Interviewer: The target is a HicB family antitoxin of a type II toxin-antitoxin system from Erysipelotrichaceae, possibly a single domain of it: MATYPVVVTKEGRMFVVLFPDFNGMSAFGETFEKALDKGADALKATLRLLKRDGEKFPRASDAKRLDLVKILRERSLNPAQETRITAISVDVDS

The starting design is an 86-residue minibinder: DLERDPERFVYRFIAFLGDERLRAILDEHPEPVLAAFRAVANGDGTPPAFDDPDLSHLSEDARFVLFNYISVFYFYVRRRRERAAQ

Co-folded model of the target and the binder:
Amino acid sequence: MATYPVVVTKEGRMFVVLFPDFNGMSAFGETFEKALDKGADALKATLRLLKRDGEKFPRASDAKRLDLVKILRERSLNPAQETRITAISVDVDS
Amino acid sequence: DLERDPERFVYRFIAFLGDERLRAILDEHPEPVLAAFRAVANGDGTPPAFDDPDLSHLSEDARFVLFNYISVFYFYVRRRRERAAQ
């Protein structure tokens, strides 16, 4: 079981899931729940690839220390009212 | 291998993921899908837009599947290149 913080923000009609510990990786969906589901799929796929390659998993950031403005700006996103910090947990071996 | 044969690399990447939805999208629309992954692989790092006219044949659900895996590929390619430069 691996757990990582994520930032979820709304852009237009979509929810975008950002992974601070996986530079350049995001997921999105048309609802908060669908975006998190796609985020879990993406995270599991990414960790499976790293494990296959014998790479270490990134260290999980502390959610309380995330710089949301920087994270959003690096992705050319603006903060939305529904911006939230949560976490995604996946089991790589399932 | 990515630089020498990006198409083969993409097929191997998709096969490893094992997601039947993505495989079906690739089988039905091989050229636009490969072009999308190749655009990421070529290092300019600009994936196609979600509403790109070249992908208009895909349902909205298929586009969500495709673009979420393009994001995984983007991260993976960049990390792989960063490690090779060390």
């Amino acid at each position: 079981m691996a757990t990582y913080p994520v930032v979820v923000t709304k852009e237009g009609r979509m929810f975008v899931v950002l992974f601070p510990d996986f530079n350049g990786m995001s997921a999105f969906g048309e609802t908060f729940e669908k975006a998190l589901d796609k985020g879990a799929d993406a995270l599991k796929a990414t960790l499976r690839l790293l494990k296959r390659d014998g790479e270490k998993f990134p260290r999980a950031s502390d959610a309380k220390r995330l710089d949301l403005v920087k994270i959003l700006r690096e992705r050319s996103l603006n903060p939305a009212q529904e911006t939230r910090i949560t976490a995604i947990s996946v089991d790589v071996d399932s | 291998d990515l630089e020498r044969d990006p198409e083969r690399f993409v097929y191997r990447f998709i096969a490893f993921l094992g997601d039947e939805r993505l495989r079906a999208i690739l089988d039905e629309h091989p050229e636009p899908v490969l072009a999308a992954f190749r655009a990421v692989a070529n290092g300019d790092g600009t994936p196609p837009a979600f509403d790109d006219p070249d992908l208009s044949h895909l349902s909205e659900d298929a586009r969500f599947v495709l673009f979420n895996y393009i994001s995984v590929f983007y991260f993976y390619v960049r990390r792989r290149r960063e490690r090779a430069a060390q």

Where do they meet?

Designer: The binder's fourth helix lies along a target strand, S26 to G29, and a target helix, K38 to D53, which its first helix also reaches. All structures and binding effects here are computed, not measured. Each step edits the incumbent, the best binder so far.

Interviewer: Step one makes F16I, V72Y, F75R and Y76K. What do the old residues touch?

Designer: F16 meets target R48, L49 and R52. In helix 4, V72 covers target A42 and T46, F75 covers F22, M25 and T46, and Y76 reaches L49, R52 and D53. The variant ranks far worse, with no reliable placement on the target. Adding bulk and charge to a largely nonpolar contact may explain that.

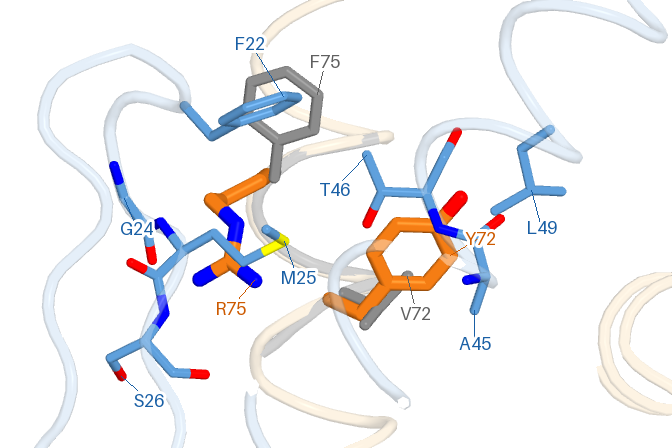
F75R and V72Y, overlaid on the earlier pose near target F22, M25 and T46, with old side chains gray, new ones orange and target residues blue. Here and below, any dashes link polar atoms that lie close in one sampled model; the discussion ignores those that don't recur across predictions.

Interviewer: What about L17Y, F50Q, E60G and R79V?

Designer: L17 touches target A45 and R48, loop residue F50 touches M14, E60 sits near E30, and R79 reaches L50 and K56. The calculation strongly disfavors the set. Y17 and Q50 only graze the target, G60 makes no lasting contact, and V79 meets target L50 and E55 but not K56. Weaker packing at several places is the likely cost.

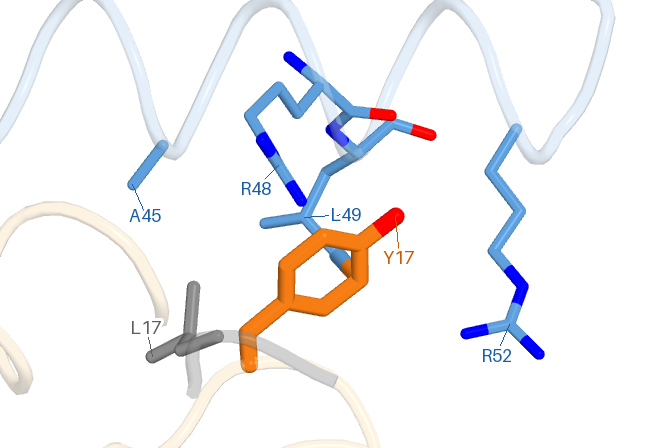
L17Y beside target A45, R48, L49 and R52.

Interviewer: And L17S, D19S, F64L and R78N?

Designer: Besides L17's contacts, F64 spans target M14 and F28 to E30, R78 brushes N23 and G24, and D19 has no partner. Predicted binding is reduced. S17 leaves target A45, L64 keeps only M14 and F28, and binder R21 loses its salt bridge to target D41. Serine may be too small to replace leucine's packing.

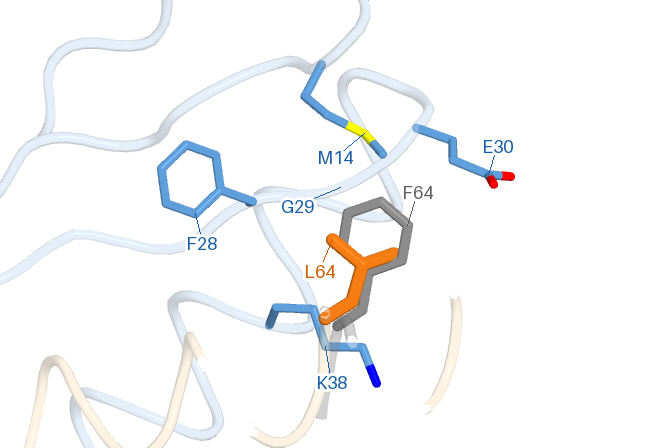
F64L near target M14, F28, G29 and E30.

Interviewer: How do R21H, V65D, F67V and Y74S fare?

Designer: R21, in helix 2, pairs with target D41, and Y74 rests on G24; V65 and F67 skim target K38 and F28. These edits are expected to hurt. D65 gains a salt bridge to target K38 and V67 settles against F28, but H21 and S74 disengage, which apparently outweighs the gains.

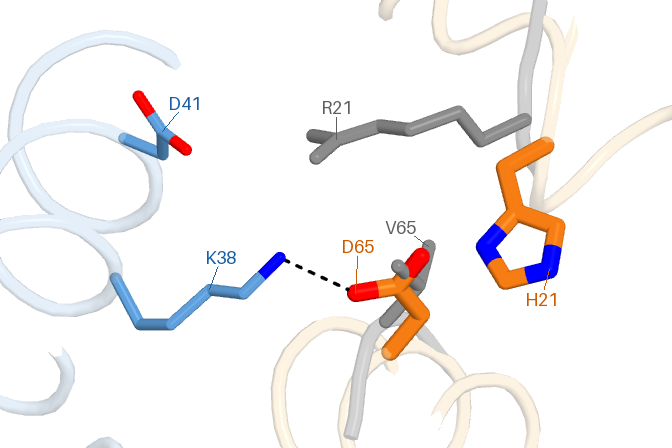
R21H and V65D near target K38 and D41.

Interviewer: Take Y69M and Y74L, where the tyrosines graze target A45 and cover G24, respectively.

Designer: The pair ranks worse. M69 brushes target A42 and L74 still covers G24, but the bridge from binder R21 to target D41 disappears. A flat ring may suit the glycine better, though neither edit is tested alone.

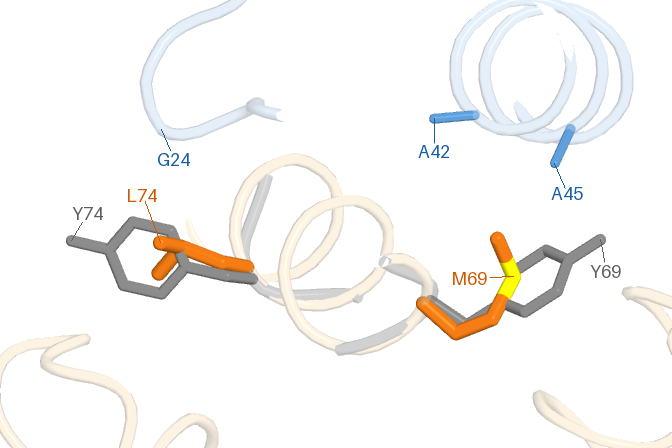
Y74L and Y69M near target G24, A42 and A45.

Interviewer: What happens with V72M and R83M?

Designer: V72 sits against target A42 and T46, and R83 forms a salt bridge with E55. The change is predicted to destabilize the complex substantially. M72 adds target M25 and A45, while M83 touches E55 without a charge. Binder F16 and R21 also lose polar bonds to the target, so the longer residue at 72 may be nudging the helices apart.

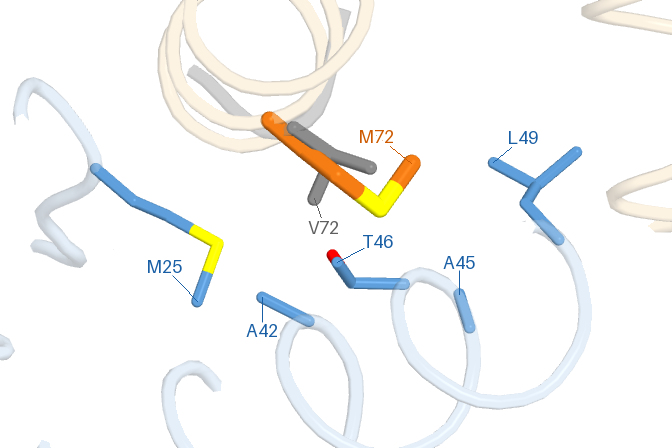
V72M among target M25, A42, A45, T46 and L49.

Interviewer: Suppose the edits are F16E and F64L.

Designer: F16 lies across target R48, L49 and R52, with a backbone hydrogen bond to R48, and F64 covers the strand around F28. This is disfavored by the calculation. E16 makes only glancing contact, and L64 retains just target F28. Even beside arginines, a negative charge seems a poor substitute for the ring's broad surface.

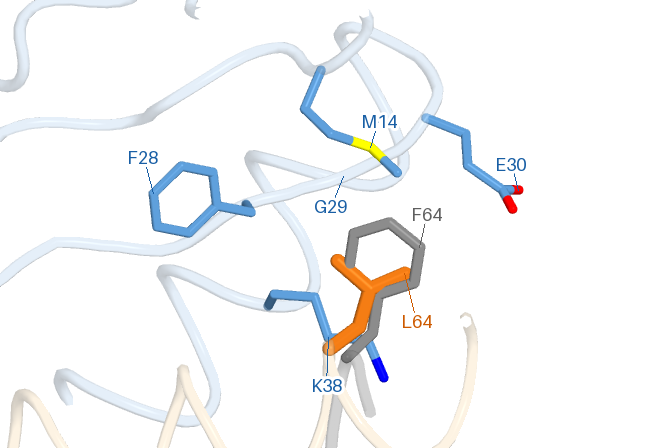
F64L beside target M14, F28 and E30.

Interviewer: What of F13Y, F16Q, L17F and Y76F?

Designer: The helix 1 trio covers target A45, R48, L49 and R52, while Y76 hydrogen-bonds to R52 and D53. Predicted binding is greatly reduced. Y13 shifts to target A45, Q16 holds only R52, and F17 lies against A45, R48 and L49. F76, lacking the hydroxyl, turns to target T46, L49 and L50. The added nonpolar contacts probably cannot replace F16's ring and Y76's hydrogen bonds.

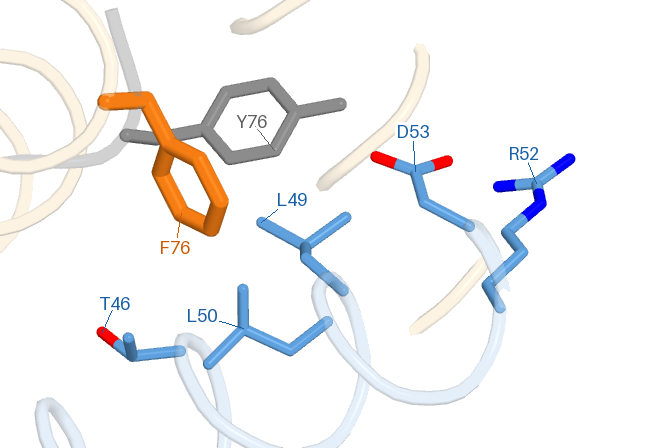
Y76F near target L49, L50, R52 and D53.

Interviewer: Consider E60V and F67R. E60 faces the like-charged target E30, and F67 skims F28.

Designer: Predicted binding is essentially unchanged, so the incumbent stays. V60 removes the like-charge pairing and R67 leans on target F28. That repulsion may cost little, or the edits may offset each other.

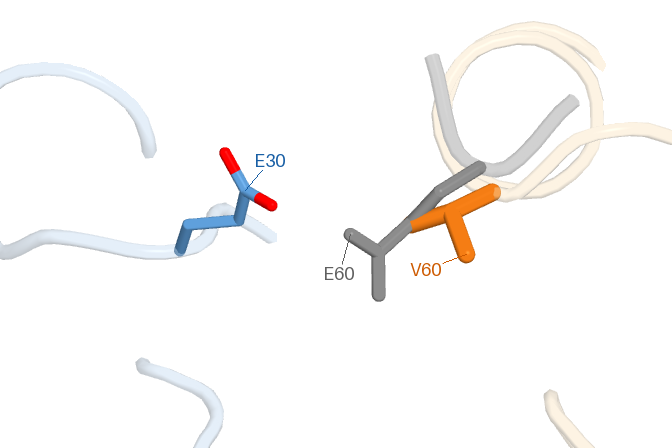
E60V beside target E30.

Interviewer: How about F16R and V72H?

Designer: Both old residues lie on the target helix, F16 around L49 and V72 at A42 and T46. The variant ranks far worse, and its position on the target is uncertain. Plausibly, arginine is repelled by target R48 and R52, and histidine is too bulky and polar for valine's place.

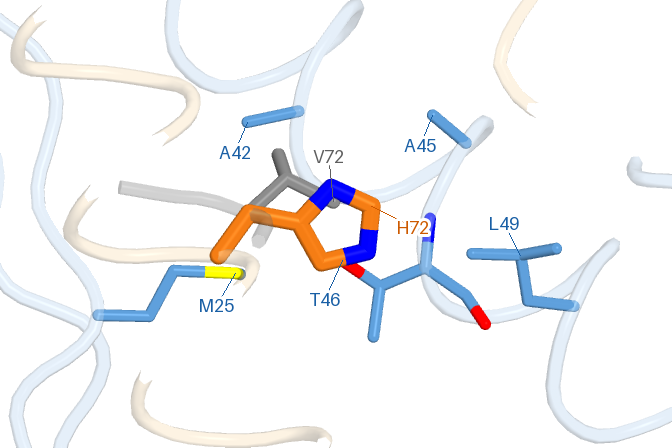
V72H among target M25, A42, A45 and T46.

Interviewer: The next step makes D54N and N68L.

Designer: D54 is a loop residue without a target partner. N68 touches target A27 and K38 and hydrogen-bonds to the F28 backbone. The pair ranks better and becomes the incumbent. L68 gives up that bond to nestle against target K38, D41 and A42, while binder L17, S71 and V72 gain contacts. Nonpolar packing along the helix likely outweighs the lost bond, although N54, still unengaged, could contribute indirectly.

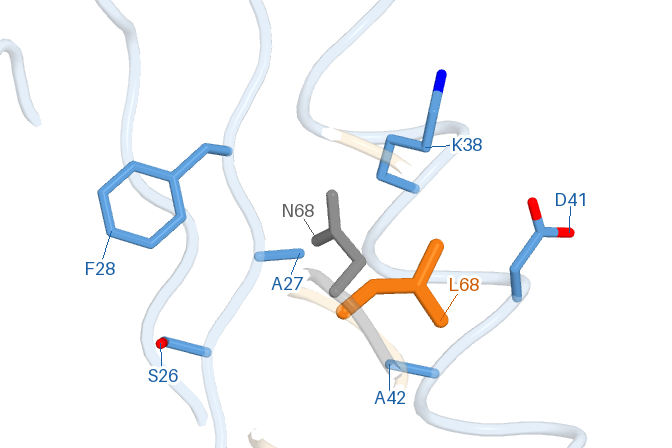
N68L between target A27 and F28 and target K38, D41 and A42.

Interviewer: On that incumbent, what do L17M, E60K, F75Y and R78L do?

Designer: L17 now touches target A45, R48 and L49, E60 pairs with R13 near E30, F75 covers F22 and T46, and R78 brushes N23. The ranking holds about level, and nothing is kept. M17, Y75 and L78 preserve those contacts, while K60 bridges to target E30 instead of R13, perhaps an even trade.

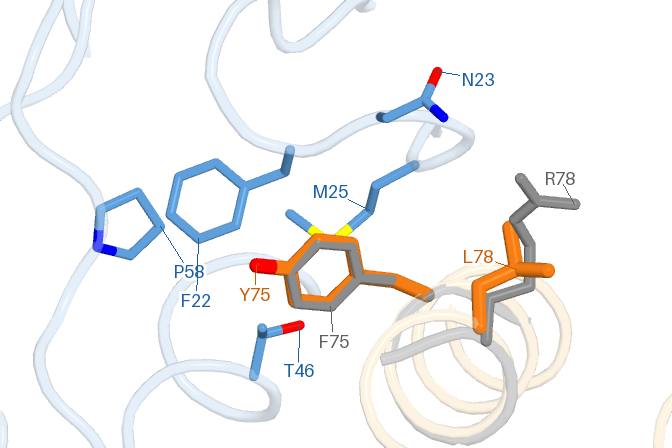
F75Y and R78L near target F22, N23 and T46.

Interviewer: And F75Y with R79K?

Designer: F75 rests on target F22 and T46; R79 touches L50 and forms a salt bridge with E55. The calculation is indifferent, so the incumbent remains. Y75 keeps the ring's contacts, but K79 lets go of the target, suggesting that the arginine's contacts are dispensable here.

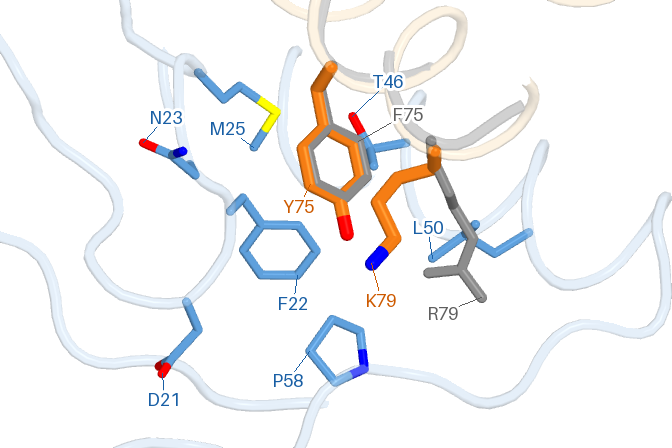
F75Y and R79K near target F22, T46 and L50.

Interviewer: What about R38L, A49T, F64L and F75Y?

Designer: Binder R38, in helix 3, and A49, in a loop, have no target partners. F64 spans target M14 and F28 to E30, and F75 meets F22 and T46. Predicted binding is improved, and all four edits enter the incumbent. L64 keeps target M14 and F28, Y75 keeps its partners, and L38 and T49 stay unengaged. Binder F50 and F67 now press against target F28, and R78 hydrogen-bonds to the N23 backbone. The smaller leucine may let its neighbors close in, but F64L also appears in disfavored variants, so no single edit earns the credit.

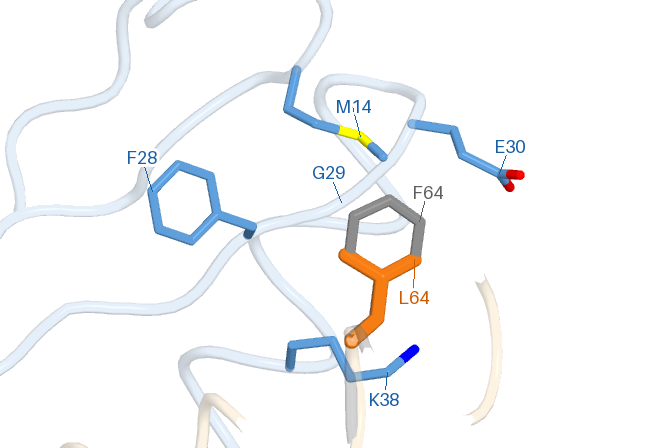
F64L near target M14, F28 and G29.

Interviewer: Then come Y69H and R78N. Y69 now rests on target A45, and R78 has that bond to N23.

Designer: They rank about the same and are not carried forward. Both new residues lose contact, while binder L17 regains target L49. The lost interactions seem to be minor ones.

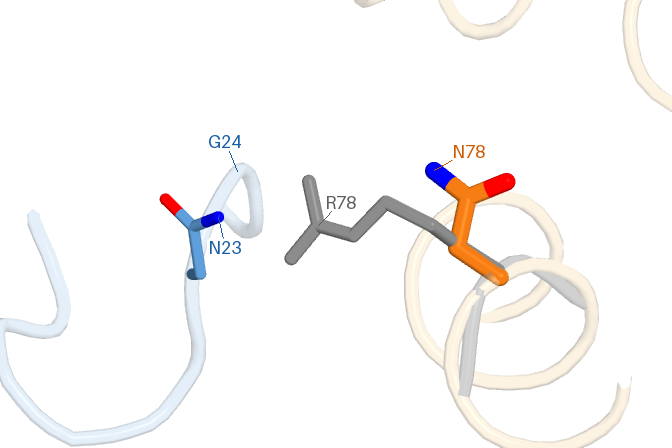
R78N near target N23 and G24.

Interviewer: What do F13L, V72W, Y75W and R83Y bring?

Designer: F13 touches target L49, V72 fits against A42, A45 and T46, Y75 covers F22 and T46, and R83 pairs with E55. The set is expected to hurt badly, and no dependable bound arrangement emerges. The tryptophans probably overcrowd the surface around target T46.

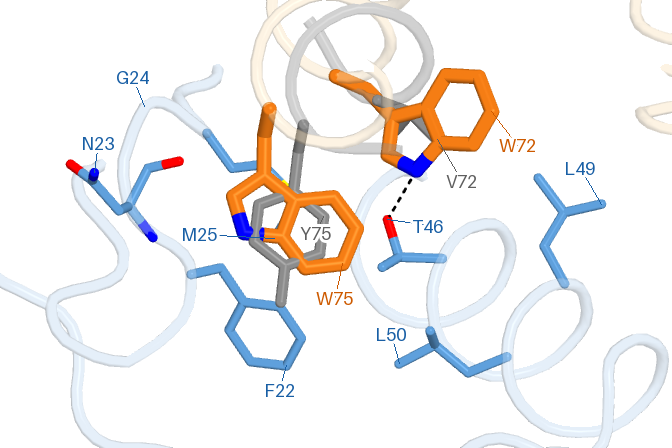
Y75W and V72W near target F22, M25, T46 and L49.

Interviewer: Which design comes out best overall?

Designer: The one carrying R38L, A49T, D54N, F64L, N68L and F75Y. It ranks far better than the start, with a confidently predicted interface: DLERDPERFVYRFIAFLGDERLRAILDEHPEPVLAAFLAVANGDGTPPTFDDPNLSHLSEDARLVLFLYISVFYYYVRRRRERAAQ

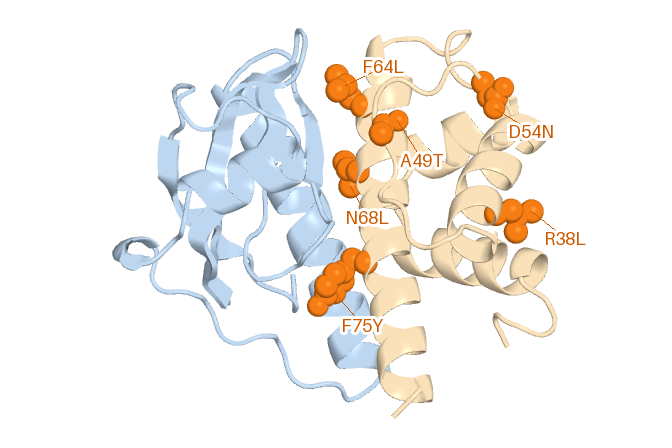
The final complex, with the target pale blue, the binder pale orange and side chains changed from the start as orange spheres.

Interviewer: So what does this target want from a binder?

Designer: The predictions favor a nonpolar face on helix 4: leucine at 68 against target K38, D41 and A42, compact valine at 72 against A42, A45 and T46, and phenylalanine or tyrosine at 75 against F22. They also favor F13, F16 and leucine or methionine at 17 around target A45 to L49, with F50, L64 and F67 enclosing target F28.

Around that core, the favored designs keep Y74 over target G24, Y76 bonded to R52 and D53, and R21 and R83 paired with target D41 and E55. Binder positions 60 and 78 look tolerant.

The calculations argue against enlarging 72, replacing F16, or removing Y76's hydroxyl. Those edits always come with others, so the evidence is strongest at 72 and 16, where varied replacements repeatedly accompany worse predicted binding.